User: The target is nicotinamide-nucleotide adenylyltransferase from a Thermoplasmata archaeon: MARGLYVGRFQPFHRGHLETIRAIRADEAREELIVGVGSAQDSFQWNNPFTAGERIEMIGRALDEARIGGCMLVPIIDIHRHAEWVAYLEGLLPVFDRIYTNNPLTRLLFEQSGYTVTDTPLVERDRLEGTRLRSRIAEGQDISGELPPAVVRYLDQLNAPARLALLRAERNAPPESDRP

My starting design is a 94-residue minibinder: MRRRRRLQREISRFFDELRAAMLENYDDLEALEAKARELLSAYPEVFEPDGSSSASASVRVSESGWAVYMQPPGQPPIYYPIGRAEIEAYERRR

This is the structural model for those sequences.
């Protein structure tokens, strides 16, 4: 049967993302959902600090903790040719016929290809906005109210505050920094 | 266009069969891995539209459960997980 497709960067996966998946799964109770982890090739950057594998682990742990099944987790790379991106996904993913996103460019690309796109409301948009959340993590602030408990524990395993603090400092550093 | 729609249907059949295999074999990782590889052979255009046989499958255990890990050529791996809640639901229906 056709599946839904929910695309996000999940940097990191937060409670708003989880509640969106919960709502989709409840309304579409018998359909599987493809969770597309966007910009999968980007990692260890201030705006994309976590690898695709790490983001998939966050999502998998959070979904299991919430007892939400029927989700397929797929990394999606950027192919830099926006007009070809939907065709790329059609050659990679099972049949999908409904797109869930709050990203205007993603909506435009899928609508131009003839897909129905459903907006995903951003629960607590200001509090859970990705850039703000990452800054709070870098500063060592308590983010347990914003993230699923499984994600909090996983970020602790990664020492995420130290990673994000370093990445933020490197963004502001002179270009002569040597890197591996 | 017509070839792309056919490919999408083939991909859907592949993943439907893979999910069934995961539910039937979650307690035997060697059998699950063999089934995943068998499915890749049965659906040669999935991940490899030109028919090359460079895609691979393996089973990984993570803290979130089991995942079939499929490595398409030149792309990040795809994870198809099955968690404890899904296994419990399946066991109740057996």
């Amino acid at each position: 049967m056709a599946r839904g497709l929910y695309v996000g960067r999940f940097q990191p996966f937060h409670r708003g993302h989880l509640e969106t998946i919960r709502a989709i799964r409840a309304d579409e109770a018998r359909e599987e959902l493809i969770v597309g982890v966007g910009s999968a090739q980007d990692s260890f950057q201030w705006n994309n600090p976590f690898t695709a594998g790490e983001r998939i682990e966050m999502i998998g742990r959070a979904l299991d903790e919430a007892r939400i099944g029927g989700c397929m987790l797929v990394p999606i790379i950027d192919i830099h040719r926006h007009a070809e991106w939907v065709a790329y996904l059609e050659g990679l993913l099972p049949v999908f016929d409904r797109i869930y996103t709050n990203n205007p460019l993603t909506r435009l690309l899928f609508e131009q290809s003839g897909y129905t796109v459903t907006d995903t409301p951003l629960v607590e948009r200001d509090r859970l906005e990705g850039t703000r959340l990452r800054s709070r993590i870098a500063e060592g602030q308590d983010i347990s109210g914003e993230l699923p408990p499984a994600v909090v524990r996983y970020l602790d395993q990664l020492n995420a505050p130290a990673r994000l603090a370093l990445l933020r400092a490197e963004r502001n550093a002179p270009p002569e920094s040597d890197r591996p | 266009m017509r070839r792309r729609r056919r490919l999408q249907r083939e991909i859907s059949r592949f993943f439907d069969e893979l999910r069934a295999a995961m539910l039937e074999n979650y307690d035997d990782l060697e059998a699950l891995e063999a089934k995943a590889r068998e499915l890749l052979s049965a659906y040669p255009e999935v991940f490899e539209p030109d028919g090359s046989s460079s895609a691979s499958a393996s089973v990984r255990v993570s803290e979130s459960g089991w995942a079939v890990y499929m490595q398409p050529p030149g792309q990040p791996p795809i994870y198809y997980p099955i968690g404890r809640a899904e296994i419990e639901a399946y066991e109740r229906r057996r």

Where does it sit?

Model: Its third strand pairs with the target strand around L73, its first helix lies against the target loop around P94, and its third helix reaches target D64 and R67. All structures and binding changes here come from computation, not laboratory measurement. Each mutant is compared with the baseline, the best design so far.

User: What's the likely effect of R4→Q?

Model: Likely no real change, so the baseline stays. In the first helix, glutamine keeps arginine's hydrogen bond to the target's A87 backbone and still rests against E90, which may be enough here.

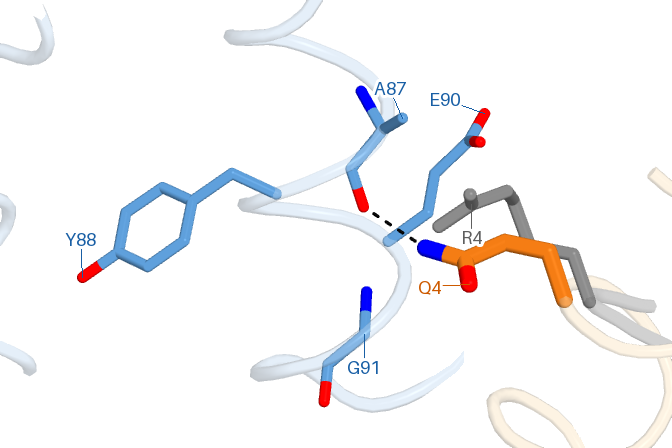
R4→Q near target A87, E90 and G91, with the old side chain gray, the new one orange and target residues blue. Here and below, any dashes link polar atoms that lie close in one sampled model; the description keeps to bonds found in a majority of the models.

User: How would you classify R9→K/I82→L/G83→S?

Model: As affinity-enhancing in the prediction, and it becomes the baseline. Binder position 9 still grazes target V95, position 82 has no steady contact, and the new third-strand serine brushes target I68 and G69 as well as D64. These faint contacts don't explain the gain.

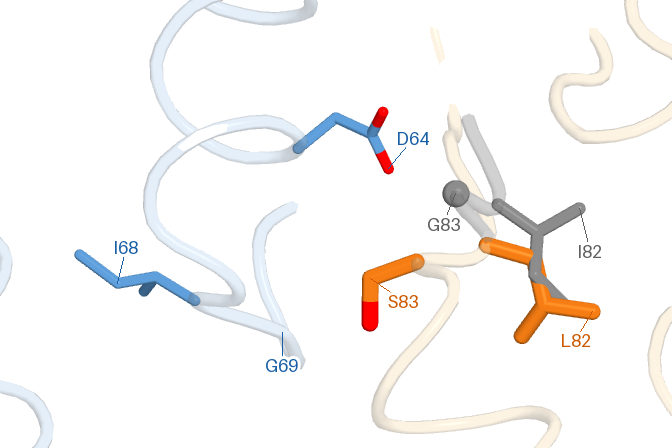
G83→S and I82→L near target D64, I68 and G69.

User: Should I expect L7→I/K9→I/I78→A to boost binding?

Model: No, expect a steep decline. The two helix positions remain marginal contacts, but in the third strand, alanine gives up isoleucine's packing against target M72 and V74. Uncovering that hydrophobic patch is a plausible cause, though the edit isn't tested alone.

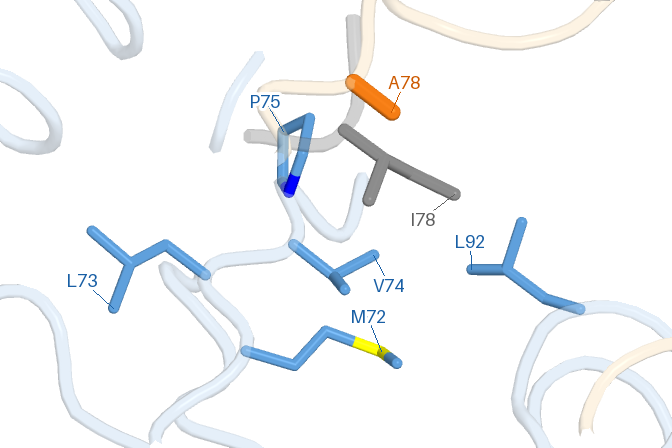
I78→A near target M72, V74 and P75.

User: Explain what R4→Y/K9→V/P76→I does.

Model: It greatly impairs predicted binding. Tyrosine trades arginine's salt bridge with target E90 for contact with G91, and valine makes no steady contact. The loop isoleucine reaches target A40 and A52 besides P75. The binder also shifts, making blame hard to assign.

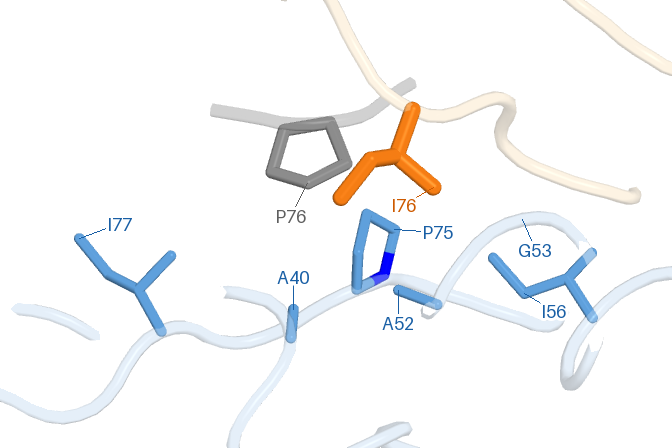
P76→I near target A40, A52 and P75.

User: What's the likely effect of P72→M/Y79→D/E88→W?

Model: Likely a large loss, with no reliable placement of the binder. In the baseline, binder Y79 lies against target I56 and L73, binder E88 pairs with target R67, and binder P72 skims target L92. Putting a charge on hydrophobic surface while removing a salt bridge could account for it.

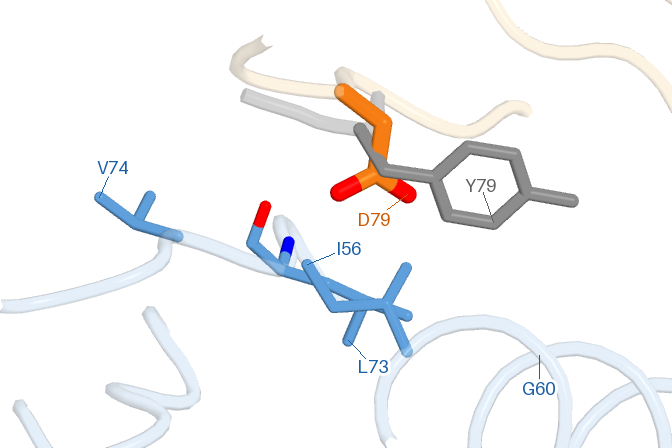
Y79→D laid onto the baseline pose, near target I56, G60 and L73.

User: Classify I78→R/Y80→H/R84→L.

Model: Predicted to be strongly affinity-reducing. The mutant's pose is uncertain, so only the old contacts offer clues. Binder I78 and Y80 cover target M72, the tyrosine hydrogen-bonds to target E32, and binder R84 forms a salt bridge with target D64. All are put at risk together.

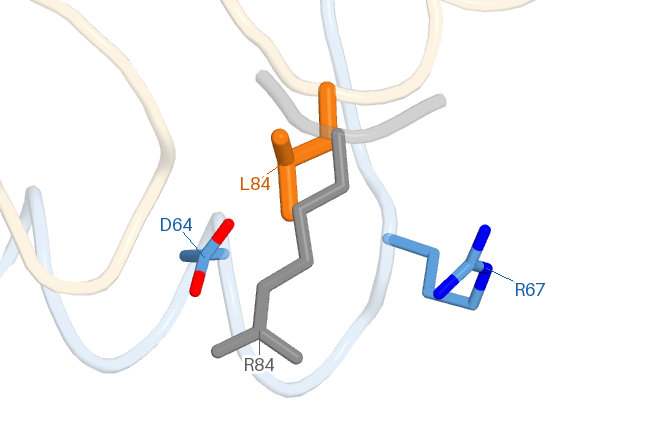
R84→L laid onto the baseline pose, near target D64 and R67.

User: Should I expect a boost from F15→N/P76→I/E88→R?

Model: No, expect a sharp drop, with no dependable pose. Small, polar asparagine is probably a poor substitute for a ring resting on target M72 and P94. Arginine would face a like charge in target R67, and the proline against target P75 is gone too.

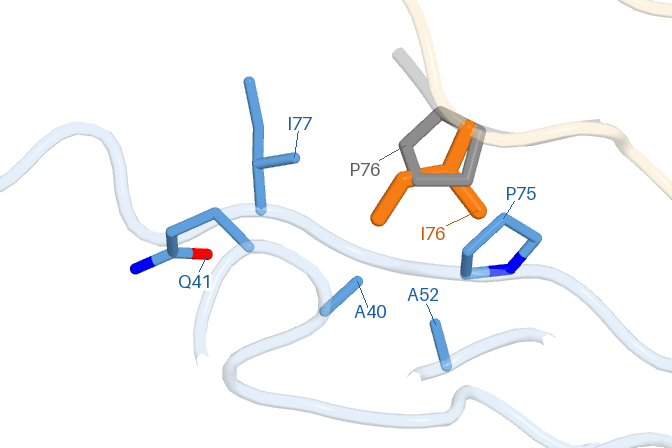
P76→I laid onto the baseline pose, near target A40, A52 and P75.

User: What does F15→K/I78→G/Y79→F do to binding?

Model: It severely impairs modelled binding and leaves the placement unresolved. Phenylalanine could in principle keep tyrosine's backbone bond to target L73. The other edits remove hydrophobic side chains that both touch target M72, which seems the likelier problem.

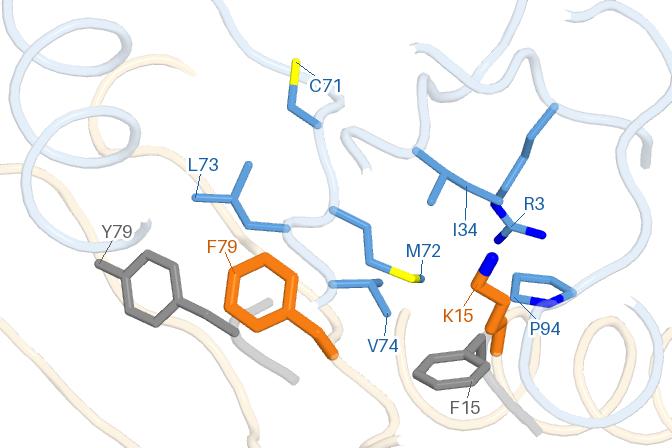
Y79→F and F15→K laid onto the baseline pose, near target M72, L73 and P94.

User: What's likely with R4→M/S12→R/E86→D?

Model: Likely a large loss in binding, without a trustworthy pose. Methionine cannot keep the salt bridge to target E90. Arginine may crowd the spot where serine meets target P94 and the V95 backbone, and the shorter aspartate may miss the target's G70 backbone.

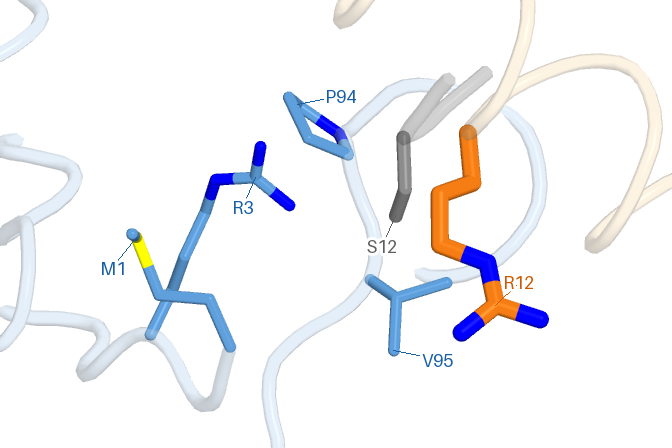
S12→R near target R3, P94 and V95.

User: Is P81→G affinity-enhancing, affinity-reducing or neutral?

Model: Strongly affinity-enhancing, by prediction, and it becomes the baseline. Proline only grazes target C71, whereas glycine forms backbone hydrogen bonds with target G70 and C71. Proline lacks an amide hydrogen and restricts the backbone, so removing it probably lets the strand pairing extend. The pose shifts too: binder R60 pairs with target E57 and binder Y69 meets target I56, while binder F47 leaves target L92.

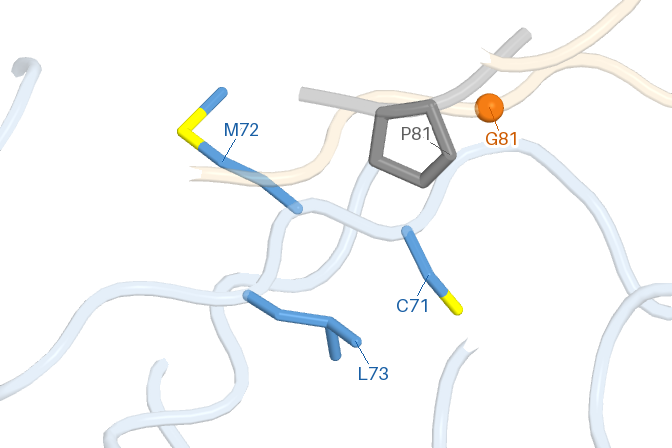
P81→G near target C71, M72 and L73.

User: Should A67→L/Y69→W/E86→S boost binding?

Model: No, expect a large decline. In the second strand, leucine adds contact with target D64, but tryptophan loses tyrosine's packing on target I56 and only skims E57. Position 86 has no steady contact before or after. A greasy group beside an acid and an oversized ring may both cost something.

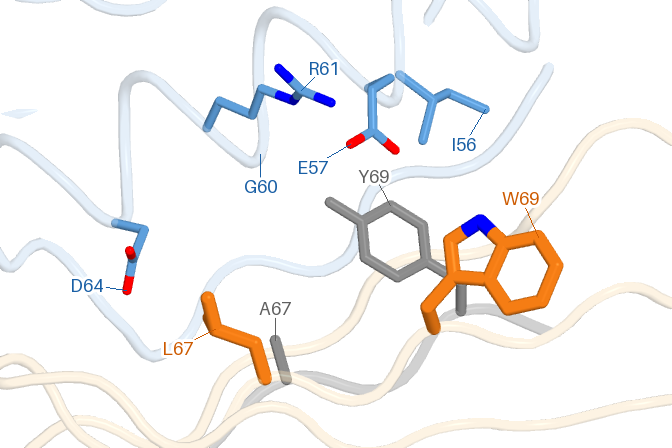
Y69→W and A67→L near target I56, E57 and D64.

User: Explain the effect of Q8→S/P77→D/L82→T.

Model: It is predicted to impair binding greatly. Serine seems too short to replace glutamine against target E90, P94 and V95. Aspartate replaces a loop proline touching target G53 and brings negative charge near target E57, suggesting repulsion. Position 82 stays peripheral.

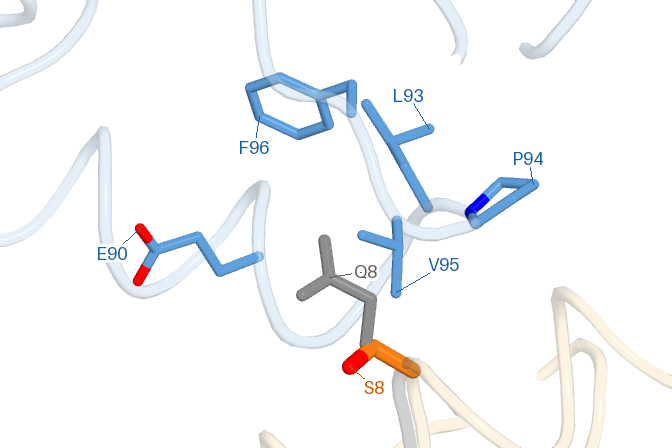
Q8→S near target E90, P94 and V95.

User: What's the likely effect of Y79→T/Y80→F/S83→T?

Model: Likely no real change, so the edits aren't kept. Binder T79 loses side-chain packing but retains the backbone bond to target L73. Phenylalanine loses the hydrogen bond to target E32 but spreads over G70, C71 and M72, and binder T83 meets target I68. Backbone pairing may matter more here than either tyrosine hydroxyl.

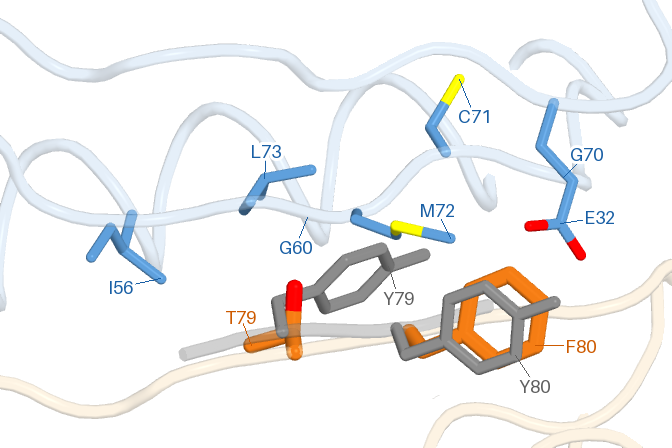
Y79→T and Y80→F near target E32, M72 and L73.

User: Classify Q8→F.

Model: Strongly affinity-reducing, as computed. The ring lies on target E90 and G91, giving up glutamine's packing on P94 and V95 and its backbone hydrogen bond. Binder R4 also loses its salt bridge to target E90. Bulk apparently cannot replace a slender polar side chain here.

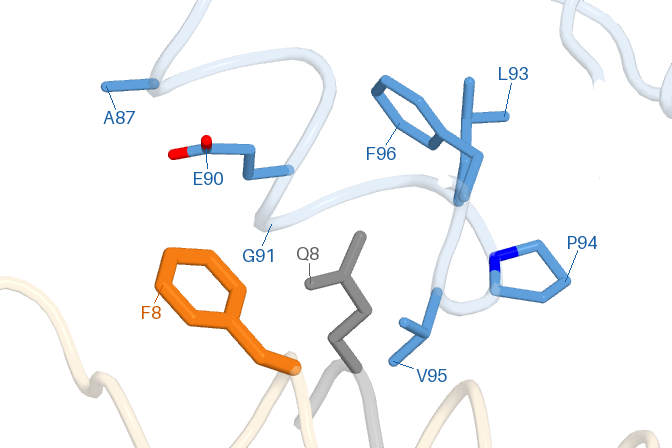
Q8→F near target E90, G91 and P94.

User: Should I expect R4→K/P49→L/L82→Q to help?

Model: No, expect much weaker binding. Lysine keeps the charge, yet touches target G91 instead of holding A87 and E90. Position 49 stays off the interface, and glutamine gains a hydrogen bond to target E32. The lost salt bridge may contribute, although glutamine at position 4 is tolerated in the starting design.

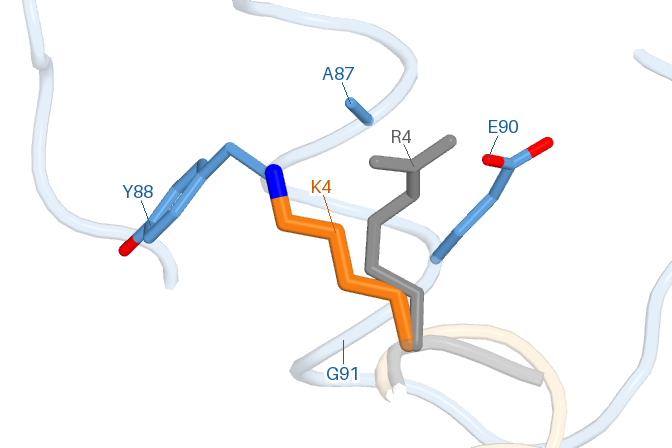
R4→K near target A87, E90 and G91.

User: Explain what R19→L does.

Model: It impairs predicted binding. This first-helix arginine forms a salt bridge with target E32, which leucine hardly reaches. As the only edit, it suggests the charge pair is useful.

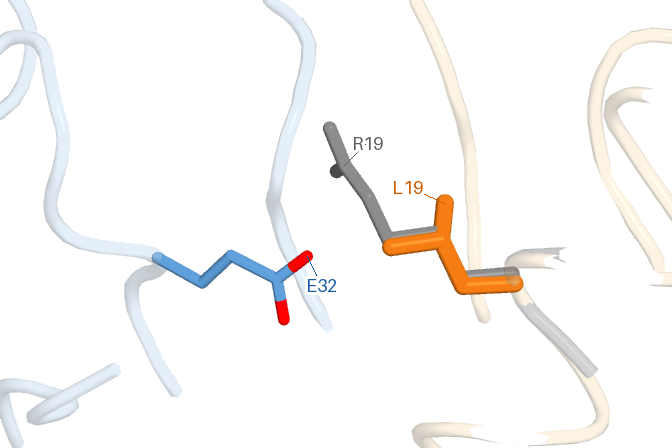
R19→L near target E32.

User: What's the likely effect of S12→T/Y69→F/P72→A?

Model: Likely a gain in binding, and it becomes the baseline. Threonine keeps serine's contacts with target P94 and the V95 backbone. Phenylalanine leaves target I56 and only brushes E57, while position 72 has no steady contact. Elsewhere, binder S62 and S64 gain hydrogen bonds to target D64. Those may help, but they also appear in a much poorer mutant, so the cause is unclear.

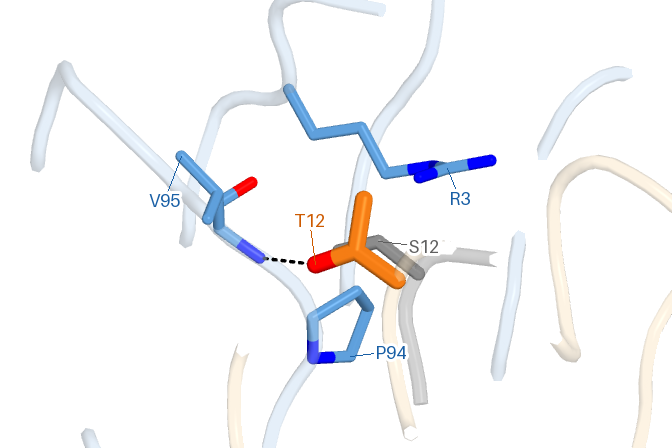
S12→T near target R3, P94 and V95.

User: Which design is best overall?

Model: The one carrying R9→K/S12→T/Y69→F/P72→A/P81→G/I82→L/G83→S: MRRRRRLQKEITRFFDELRAAMLENYDDLEALEAKARELLSAYPEVFEPDGSSSASASVRVSESGWAVFMQAPGQPPIYYGLSRAEIEAYERRR

Its predicted binding is far better than the starting design's, and its interface is modelled with confidence.

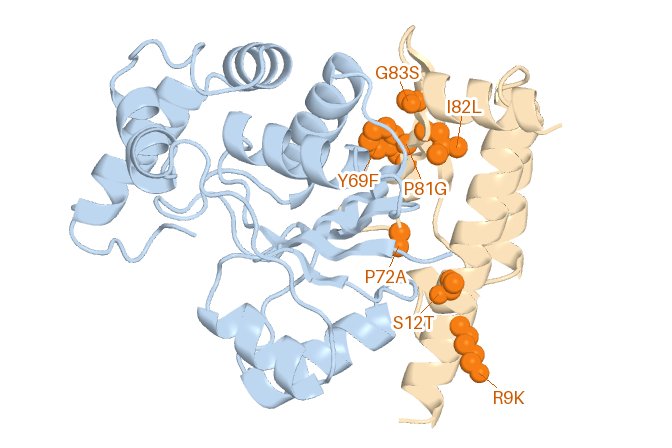
The final complex, with the target pale blue, the binder pale orange and side chains that differ from the start as orange spheres.

User: What does this target want from a binder?

Model: The predictions favor a strand whose backbone pairs with target G70, C71 and L73. Glycine instead of proline at binder position 81 is the clearest single gain. Binder positions 79 and 80 are more forgiving, accepting threonine and phenylalanine together.

They also favor hydrophobic cover of target M72, V74 and P94 by binder F15 and I78, though that evidence comes from combined edits. Along the binder's first helix, they favor glutamine at 8 and a small hydroxyl side chain at 12 to meet the target loop's backbone, with arginines at 4 and 19 facing target E90 and E32.

They argue against an aromatic ring at binder position 8 and against losing the charge at 19. Less certainly, they disfavor shrinking or charging positions 15 and 78, adding a long side chain at 12, and placing acids at 77 or 79.